The chemical problem at this site is to fit one small binder against a surface that mixes greasy side chains with charges of both signs. The target is a GNAT family N-acetyltransferase from Micromonosporaceae, and the site spans several strands and nearby loops. No experiment measured the structures or binding outcomes described here; all are computed predictions.

Target sequence: MQIRLDGDGLVLRPWAVHDLPQLVVIFDHPEMAHRLPVATPFDRAAAEAYLAKARASRDRLYLAVTDADDLARGEVMLNLVTGGIGYAVGPPYRGERLAARALRLLTAYADSIPGLPTTYLEIEADNTGSMATARAVGYRPTGDEPVVVDEGRRRLVLHRWERGGSVTPCTRS

Starting binder: SKAWLLRTLSSYPGIDFSVLSEEEVKKAKRVFRKALHHQDMDSESLAEMIYRALEEEGVNPEFIESVRKLFEANA

Modelled complex:
């Protein structure tokens, strides 16, 4: 059985076949193609390939962001080897707290994994939404020099974020 | 193992930066973080890419050799 995380009104669970329409809804937007290495257009076939990749991965945990209605509105990903976290909320479902709640829940889960390095995020400087989400959960820029990654379509300049100092996940986070 | 390598590139357990200047430490860490974006490479190819990138940044050769020894000991 794959991981299921419940908290703060959310359910984080593995992607399933019934999610294929929502994978399209979430990822088939220009801003997703801009920020993420997802197919464009992100059609049904791309969603099927994405689901197969997510199911096959042993090193990365891909979780749909749902609630009691079981409707996927976004994704969080945890690299179970490195501690790297990704998150995205489908543009129709942008509410300022969905991504932050999901990130907080996933961060708390990651803290419970023995031997996993400190979780980190990689965010472009013009991605104000992702930075606001990170700050809300207690992540701060590390000040390290950014890395430049060539994604084929464009070069990404990625700044590293980690939880600041002794900030502890609290009952409120 | 590859998992060991990726964890080491994330948080640097066992890597001794003391021979490096502050500028060299920044360069080395940037190389390690960039390498994390190539997790689909086999571990030997990834390690060779790292050694080459450190050399290209002009990082102290003694440090590069220490990294090579560490990675080979945990291969």
């Amino acid at each position: 059985m794959q991981i299921r995380l419940d908290g703060d009104g959310l359910v984080l669970r593995p992607w399933a076949v019934h999610d294929l329409p929502q994978l399209v809804v979430i990822f088939d937007h220009p801003e997703m193609a801009h920020r993420l290495p997802v197919a464009t257009p992100f059609d049904r076939a791309a969603a099927e390939a994405y689901l197969a990749k997510a199911r096959a991965s042993r090193d990365r945990l891909y979780l749909a962001v749902t609630d009691a209605d079981d409707l996927a509105r976004g994704e969080v990903m945890l690299n179970l080897v490195t501690g790297g976290i990704g998150y995205a909320v489908g543009p129709p479902y942008r509410g300022e707290r969905l991504a932050a709640r999901a990130l907080r829940l996933l961060t708390a889960y990651a803290d419970s994994i023995p031997g996993l390095p400190t979780t980190y995020l990689e965010i472009e400087a013009d991605n104000t939404g992702s930075m606001a989400t990170a700050r809300a959960v207690g992540y701060r820029p590390t000040g390290d020099e950014p890395v430049v990654v060539d994604e084929g379509r464009r070069r990404l300049v990625l700044h590293r974020w980690e939880r600041g100092g002794s900030v502890t996940p609290c009952t409120r986070s | 193992s590859k998992a060991w390598l990726l964890r080491t590139l994330s948080s640097y357990p066992g890597i001794d930066f003391s021979v490096l200047s502050e500028e060299e430490v920044k360069k080395a860490k940037r190389v390690f973080r960039k390498a994390l974006h190539h997790q689909d490479m086999d571990s030997e190819s990834l390690a060779e890419m790292i050694y080459r990138a450190l050399e290209e940044e002009g990082v102290n050769p003694e440090f590069i050799e220490s990294v090579r020894k560490l990675f080979e000991a945990n291969a």

At the start, the binder's first helix laid Leu6, Arg7, Ser10 and Ser11 across a patch formed by the target's Val81, Thr82 and Pro117. Its second helix presented Arg33 and His37, the latter hydrogen-bonded to target Glu122, while Gln39 sat in a loop.

## Round 1: R33Q and Q39M

With R33Q and Q39M together, the design was expected to be a much stronger binder. Arg33 had lain against the target's Asp144, Val147 and Arg160 and hydrogen-bonded to the Glu145 backbone. Gln33 hydrogen-bonded to Asp144 and stayed against Arg160, perhaps more comfortably for being uncharged. At binder position 39, methionine gave up a hydrogen bond to target Asn79 and only grazed the surface. The binder's Arg30 and Lys34 also gained contact with target Glu145 and Val147, respectively. Both mutations were carried forward, although their contributions could not be separated.

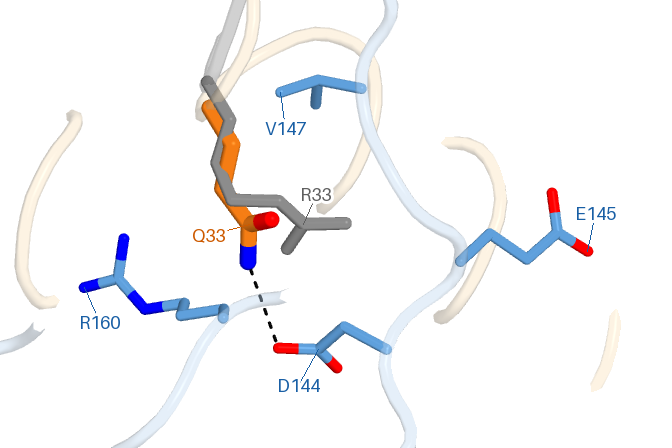
R33Q near Asp144, Glu145, Val147 and Arg160, with the old side chain gray, the new one orange and target residues blue. These views use one predicted model apiece and draw its polar contacts as dashes; a bond that most other predictions lack is treated as absent in the text.

## Round 2: P13K

The predicted effect of P13K was positive. Neither proline nor lysine at this binder loop position touched the target consistently. Elsewhere, binder Leu36 settled against target Tyr120, and binder Arg30 lost its hold on Glu145. Removing proline's backbone constraint may have let the helices adjust, but the contacts did not establish a cause. Lys13 was kept.

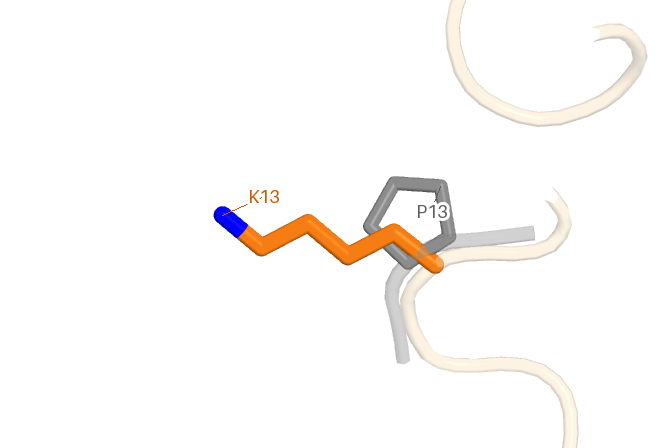
P13K, with no target residue near enough to be drawn.

## Round 3: K26P

K26P was expected to hurt. Lys26, in the binder's second helix, had rested against the oppositely charged target Glu145, which proline hardly reached. Proline also lacks the backbone NH used in helical hydrogen bonding, so lost charge and local strain were both plausible costs. Binder Arg30 regained contact with Glu145, but Lys26 was retained.

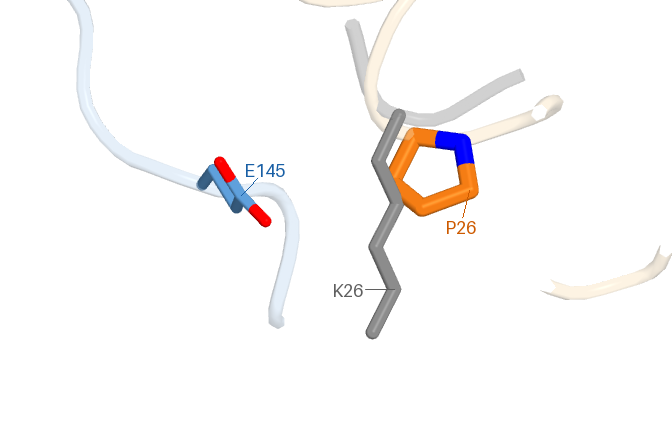
K26P beside target Glu145.

## Round 4: Q33K

Q33K gave a design expected to be a much weaker binder. Binder Gln33 had hydrogen-bonded to target Asp144 while touching Arg160; with lysine, the complex could not be modelled reliably. A positive charge might suit the aspartate, but it would also lie near the arginine, which may explain the preference for a neutral amide. Gln33 stayed.

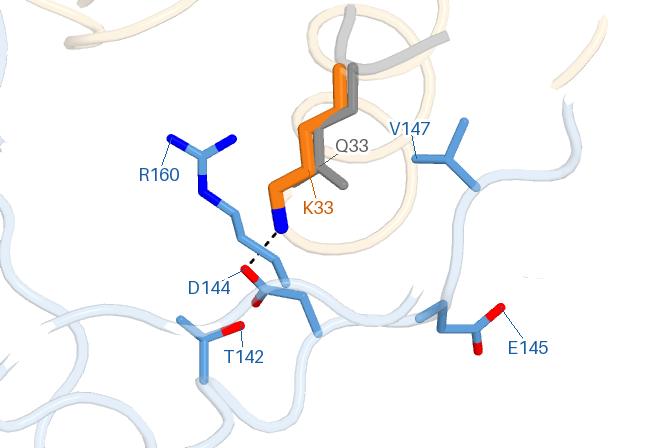
Q33K among target Thr142, Asp144, Glu145, Val147 and Arg160.

## Round 5: L6I

L6I was expected to hurt considerably. Both isomers touched target Val81 from the binder's first helix. With isoleucine, binder Arg7 gained a hydrogen bond to the target's Gly115 backbone and Arg30 met Glu145, while Leu36 left Tyr120. These shifts did not readily explain so large a penalty. Isoleucine branches closer to the backbone and may have fitted the helix less well. The mutation was dropped.

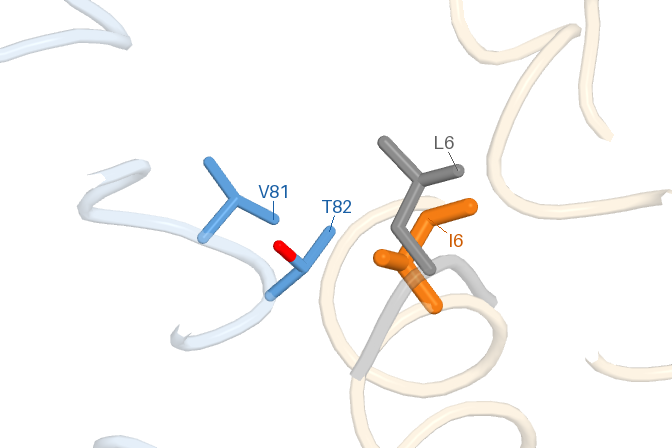
L6I next to target Val81 and Thr82.

## Round 6: R7F

For R7F, the predicted effect was strongly negative. Arg7 of the binder's first helix had stretched across target Val81 and Pro117, whereas the phenylalanine variant had no dependable placement. Arginine's flexible chain can make nonpolar contacts while leaving its charge in water, and a rigid ring may have been unable to follow the same path. Arg7 remained.

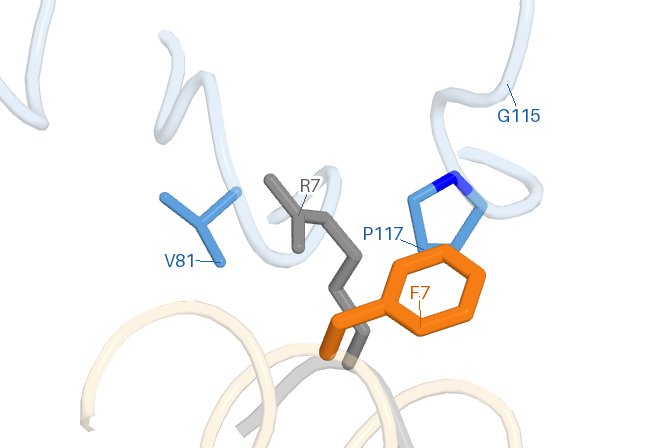
R7F near target Val81, Gly115 and Pro117.

## Round 7: Y12N

Y12N was expected to make essentially no difference. Tyr12, in a binder loop, had only brushed target Asp144, and asparagine made no lasting contact. Binder Gln33 and Leu36 also slipped away from target Arg160 and Tyr120, respectively, showing that individual contacts could vanish without a clear predicted cost. The best design so far kept Tyr12.

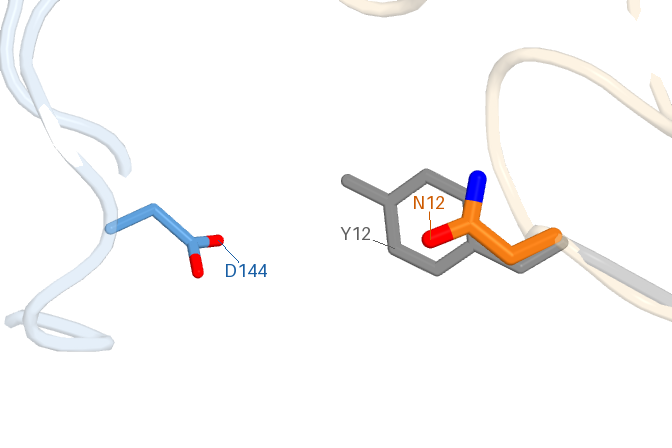
Y12N near target Asp144.

## Round 8: A3G and K34A

Combining A3G with K34A was expected to hurt. Binder position 3 skimmed target Val81 with either residue, but shortening Lys34 removed most of its contact with target Val147. Binder Arg30 again met Glu145. The cost could have come from the shorter side chain, from glycine loosening the first helix, or from both. Neither mutation was kept.

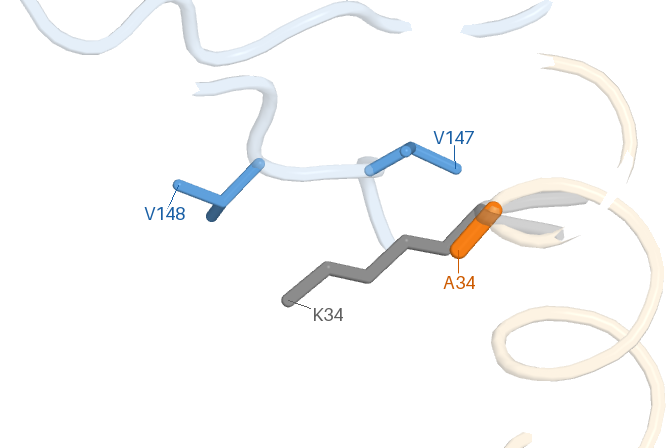
K34A beside target Val147 and Val148.

## Round 9: S10F

The S10F variant was expected to be a far weaker binder. Ser10, in the binder's first helix, had nestled against target Thr82 and Pro117, hydrogen-bonding to the Thr82 backbone while its own backbone bonded to Arg160. With phenylalanine, no trustworthy complex emerged. The ring removed the hydroxyl and probably needed more room than this close approach allowed. Ser10 was retained.

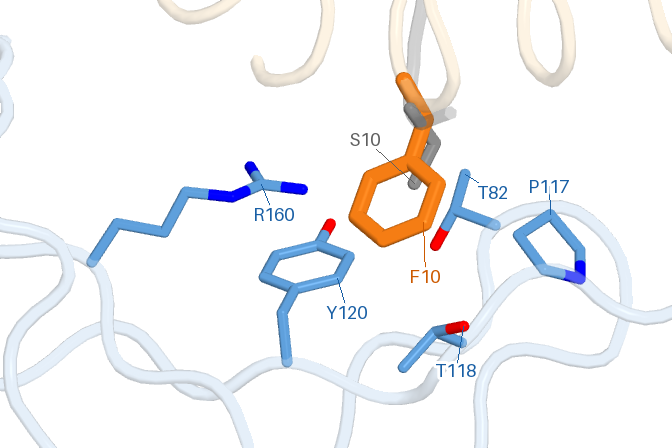
S10F among target Thr82, Pro117, Thr118, Tyr120 and Arg160.

## Round 10: M39D

M39D was expected to help. By this stage, Met39 in the binder's loop lay against target Asn79. Aspartate instead formed a salt bridge with target Arg60. Pairing opposite charges was probably a better use of this polar neighborhood than placing a greasy side chain in it. Asp39 became part of the best design so far.

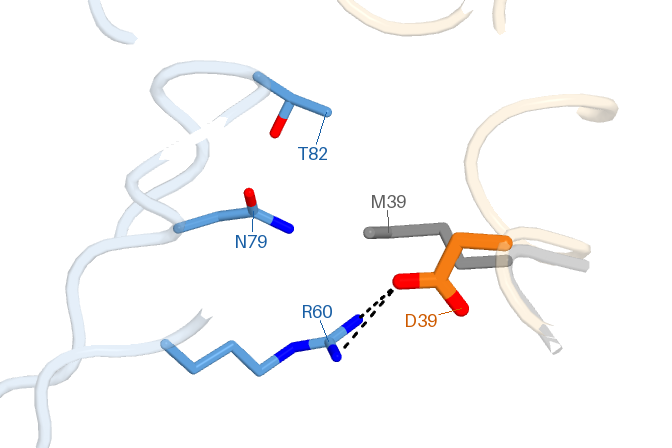
M39D near target Arg60, Asn79 and Thr82.

## Round 11: Q33L

With Q33L, the predicted effect was negative. Leucine at binder position 33 touched target Asp144 and Arg160 but could not reproduce glutamine's hydrogen bond to Asp144. Binder Leu36 also lost contact with Tyr120. Together with the lysine result, this suggested that the position favored a side chain both neutral and polar. Gln33 was kept.

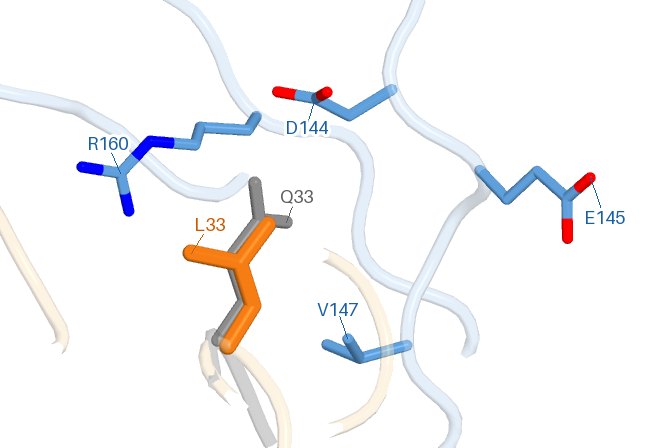
Q33L among target Asp144, Glu145, Val147 and Arg160.

## Round 12: R30F and H37Y

R30F and H37Y together were expected to hurt severely. In the binder's second helix, Arg30 had lightly touched target Glu145, Pro146 and Val147, while His37 hydrogen-bonded to Glu122 and leaned on Val149. The variant's position on the target was too uncertain to interpret. Tyrosine may have been too long to preserve histidine's bond, but the phenylalanine could also have been responsible. Both were discarded.

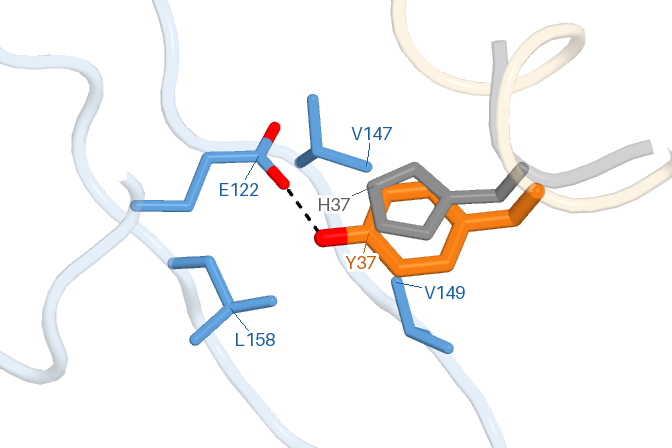
H37Y near target Glu122, Val147, Val149 and Leu158.

## Round 13: S11P and Q33M

S11P paired with Q33M yielded a design expected to be a much weaker binder. Binder Ser11 had touched target Pro117, and Gln33 had engaged Asp144 and Arg160; no reliable arrangement was found after the change. Proline could have distorted the end of the first helix, and methionine lacked glutamine's hydrogen-bonding amide. The blame could not be divided, and neither was carried forward.

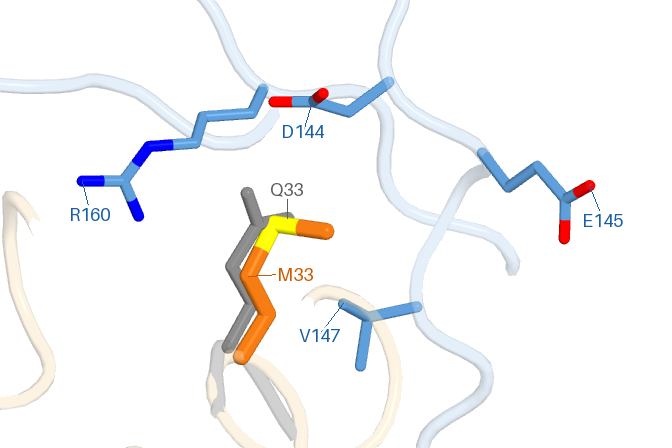
Q33M among target Asp144, Glu145, Val147 and Arg160.

## Round 14: K26E

The predicted effect of K26E was sharply negative. Where binder Lys26 had met target Glu145, the mutation put one negative charge close to another, and binder Leu36 came away from Tyr120. An electrostatic reading fitted both substitutions here: proline removed an attraction, while glutamate added repulsion and fared worse. Lys26 stayed.

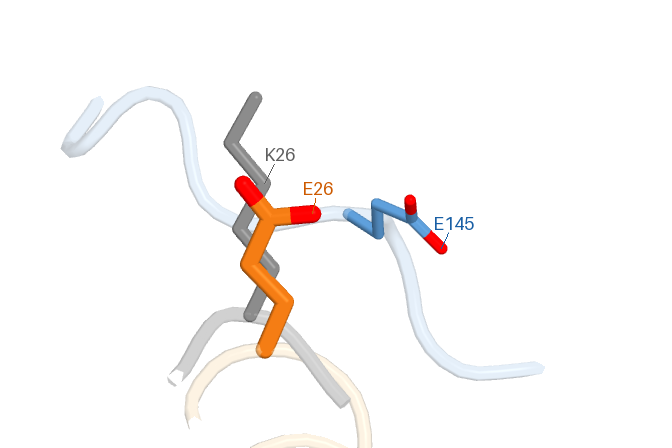
K26E beside target Glu145.

## Round 15: L36A

L36A was expected to hurt. Leu36, in the binder's second helix, had rested against the target's Tyr120, whereas alanine kept no steady contact. Lost nonpolar surface was a likely cause, though round 7 had shown that this contact could lapse harmlessly with leucine still present. Leu36 was retained.

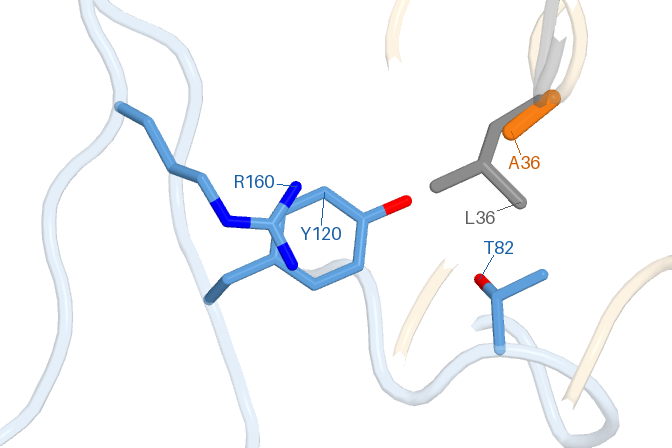
L36A near target Thr82, Tyr120 and Arg160.

## Round 16: R30F and L36Y

The design carrying R30F and L36Y was expected to be a far weaker binder. Binder Arg30 had skirted target Glu145 through Val147, and Leu36 had met Tyr120; the variant could not be placed with confidence. Tyrosine may have crowded the interface, but R30F was shared with round 12 and never tested alone, so it might have accounted for both outcomes. Neither mutation was kept.

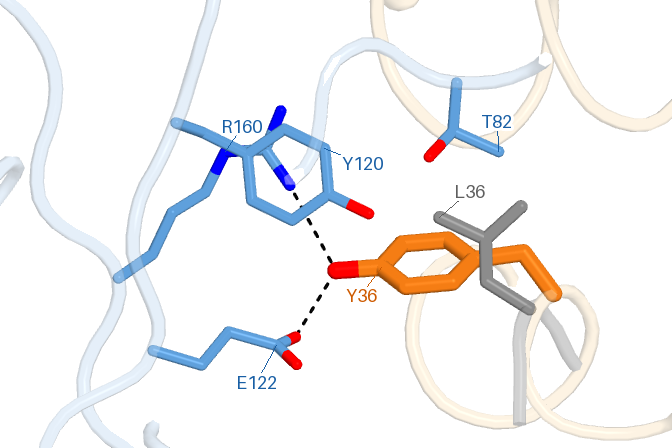
L36Y among target Thr82, Tyr120, Glu122 and Arg160.

## What the target wants

The best design overall came from round 10 and differed from the start by P13K, R33Q and Q39D. Its interface was modelled with confidence, and it was expected to be a much stronger binder than the starting design.

Final binder: SKAWLLRTLSSYKGIDFSVLSEEEVKKAKRVFQKALHHDDMDSESLAEMIYRALEEEGVNPEFIESVRKLFEANA

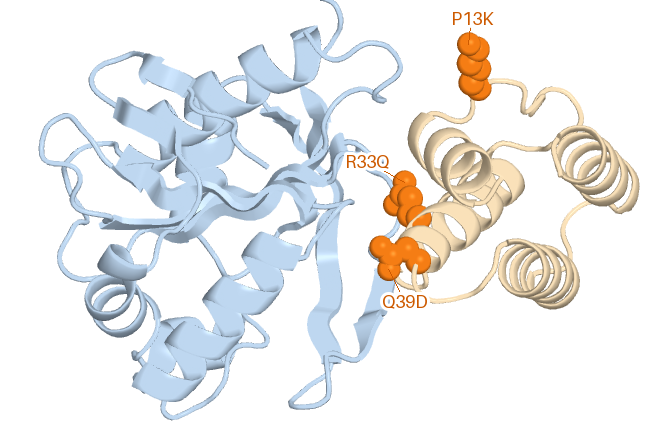
The final complex, with the target pale blue, the binder pale orange and the side chains that differ from the start shown as orange spheres.

On the binder's first helix, the predictions favored Leu6 and flexible Arg7 over the target's Val81 and Pro117 patch, with small, hydrogen-bonding Ser10 against Thr82. On the second helix, they favored positive Lys26 beside target Glu145, neutral, polar Gln33 at Asp144 and Arg160, and nonpolar Leu36 against Tyr120. In the loops, they preferred negative Asp39 opposite target Arg60, and lysine over proline at binder position 13. Binder Ser11, Lys34 and His37 also carried the interface, meeting target Pro117, Val147 and Glu122, respectively, but were only changed alongside other residues.

The predictions argued against isoleucine at binder position 6, phenylalanine at 7 or 10, proline or a negative charge at 26, lysine or leucine at 33, and trimming 36 to alanine. Every variant that introduced a large aromatic ring was expected to bind much more weakly, so the predictions favored matching each pocket's size and charge over adding bulk.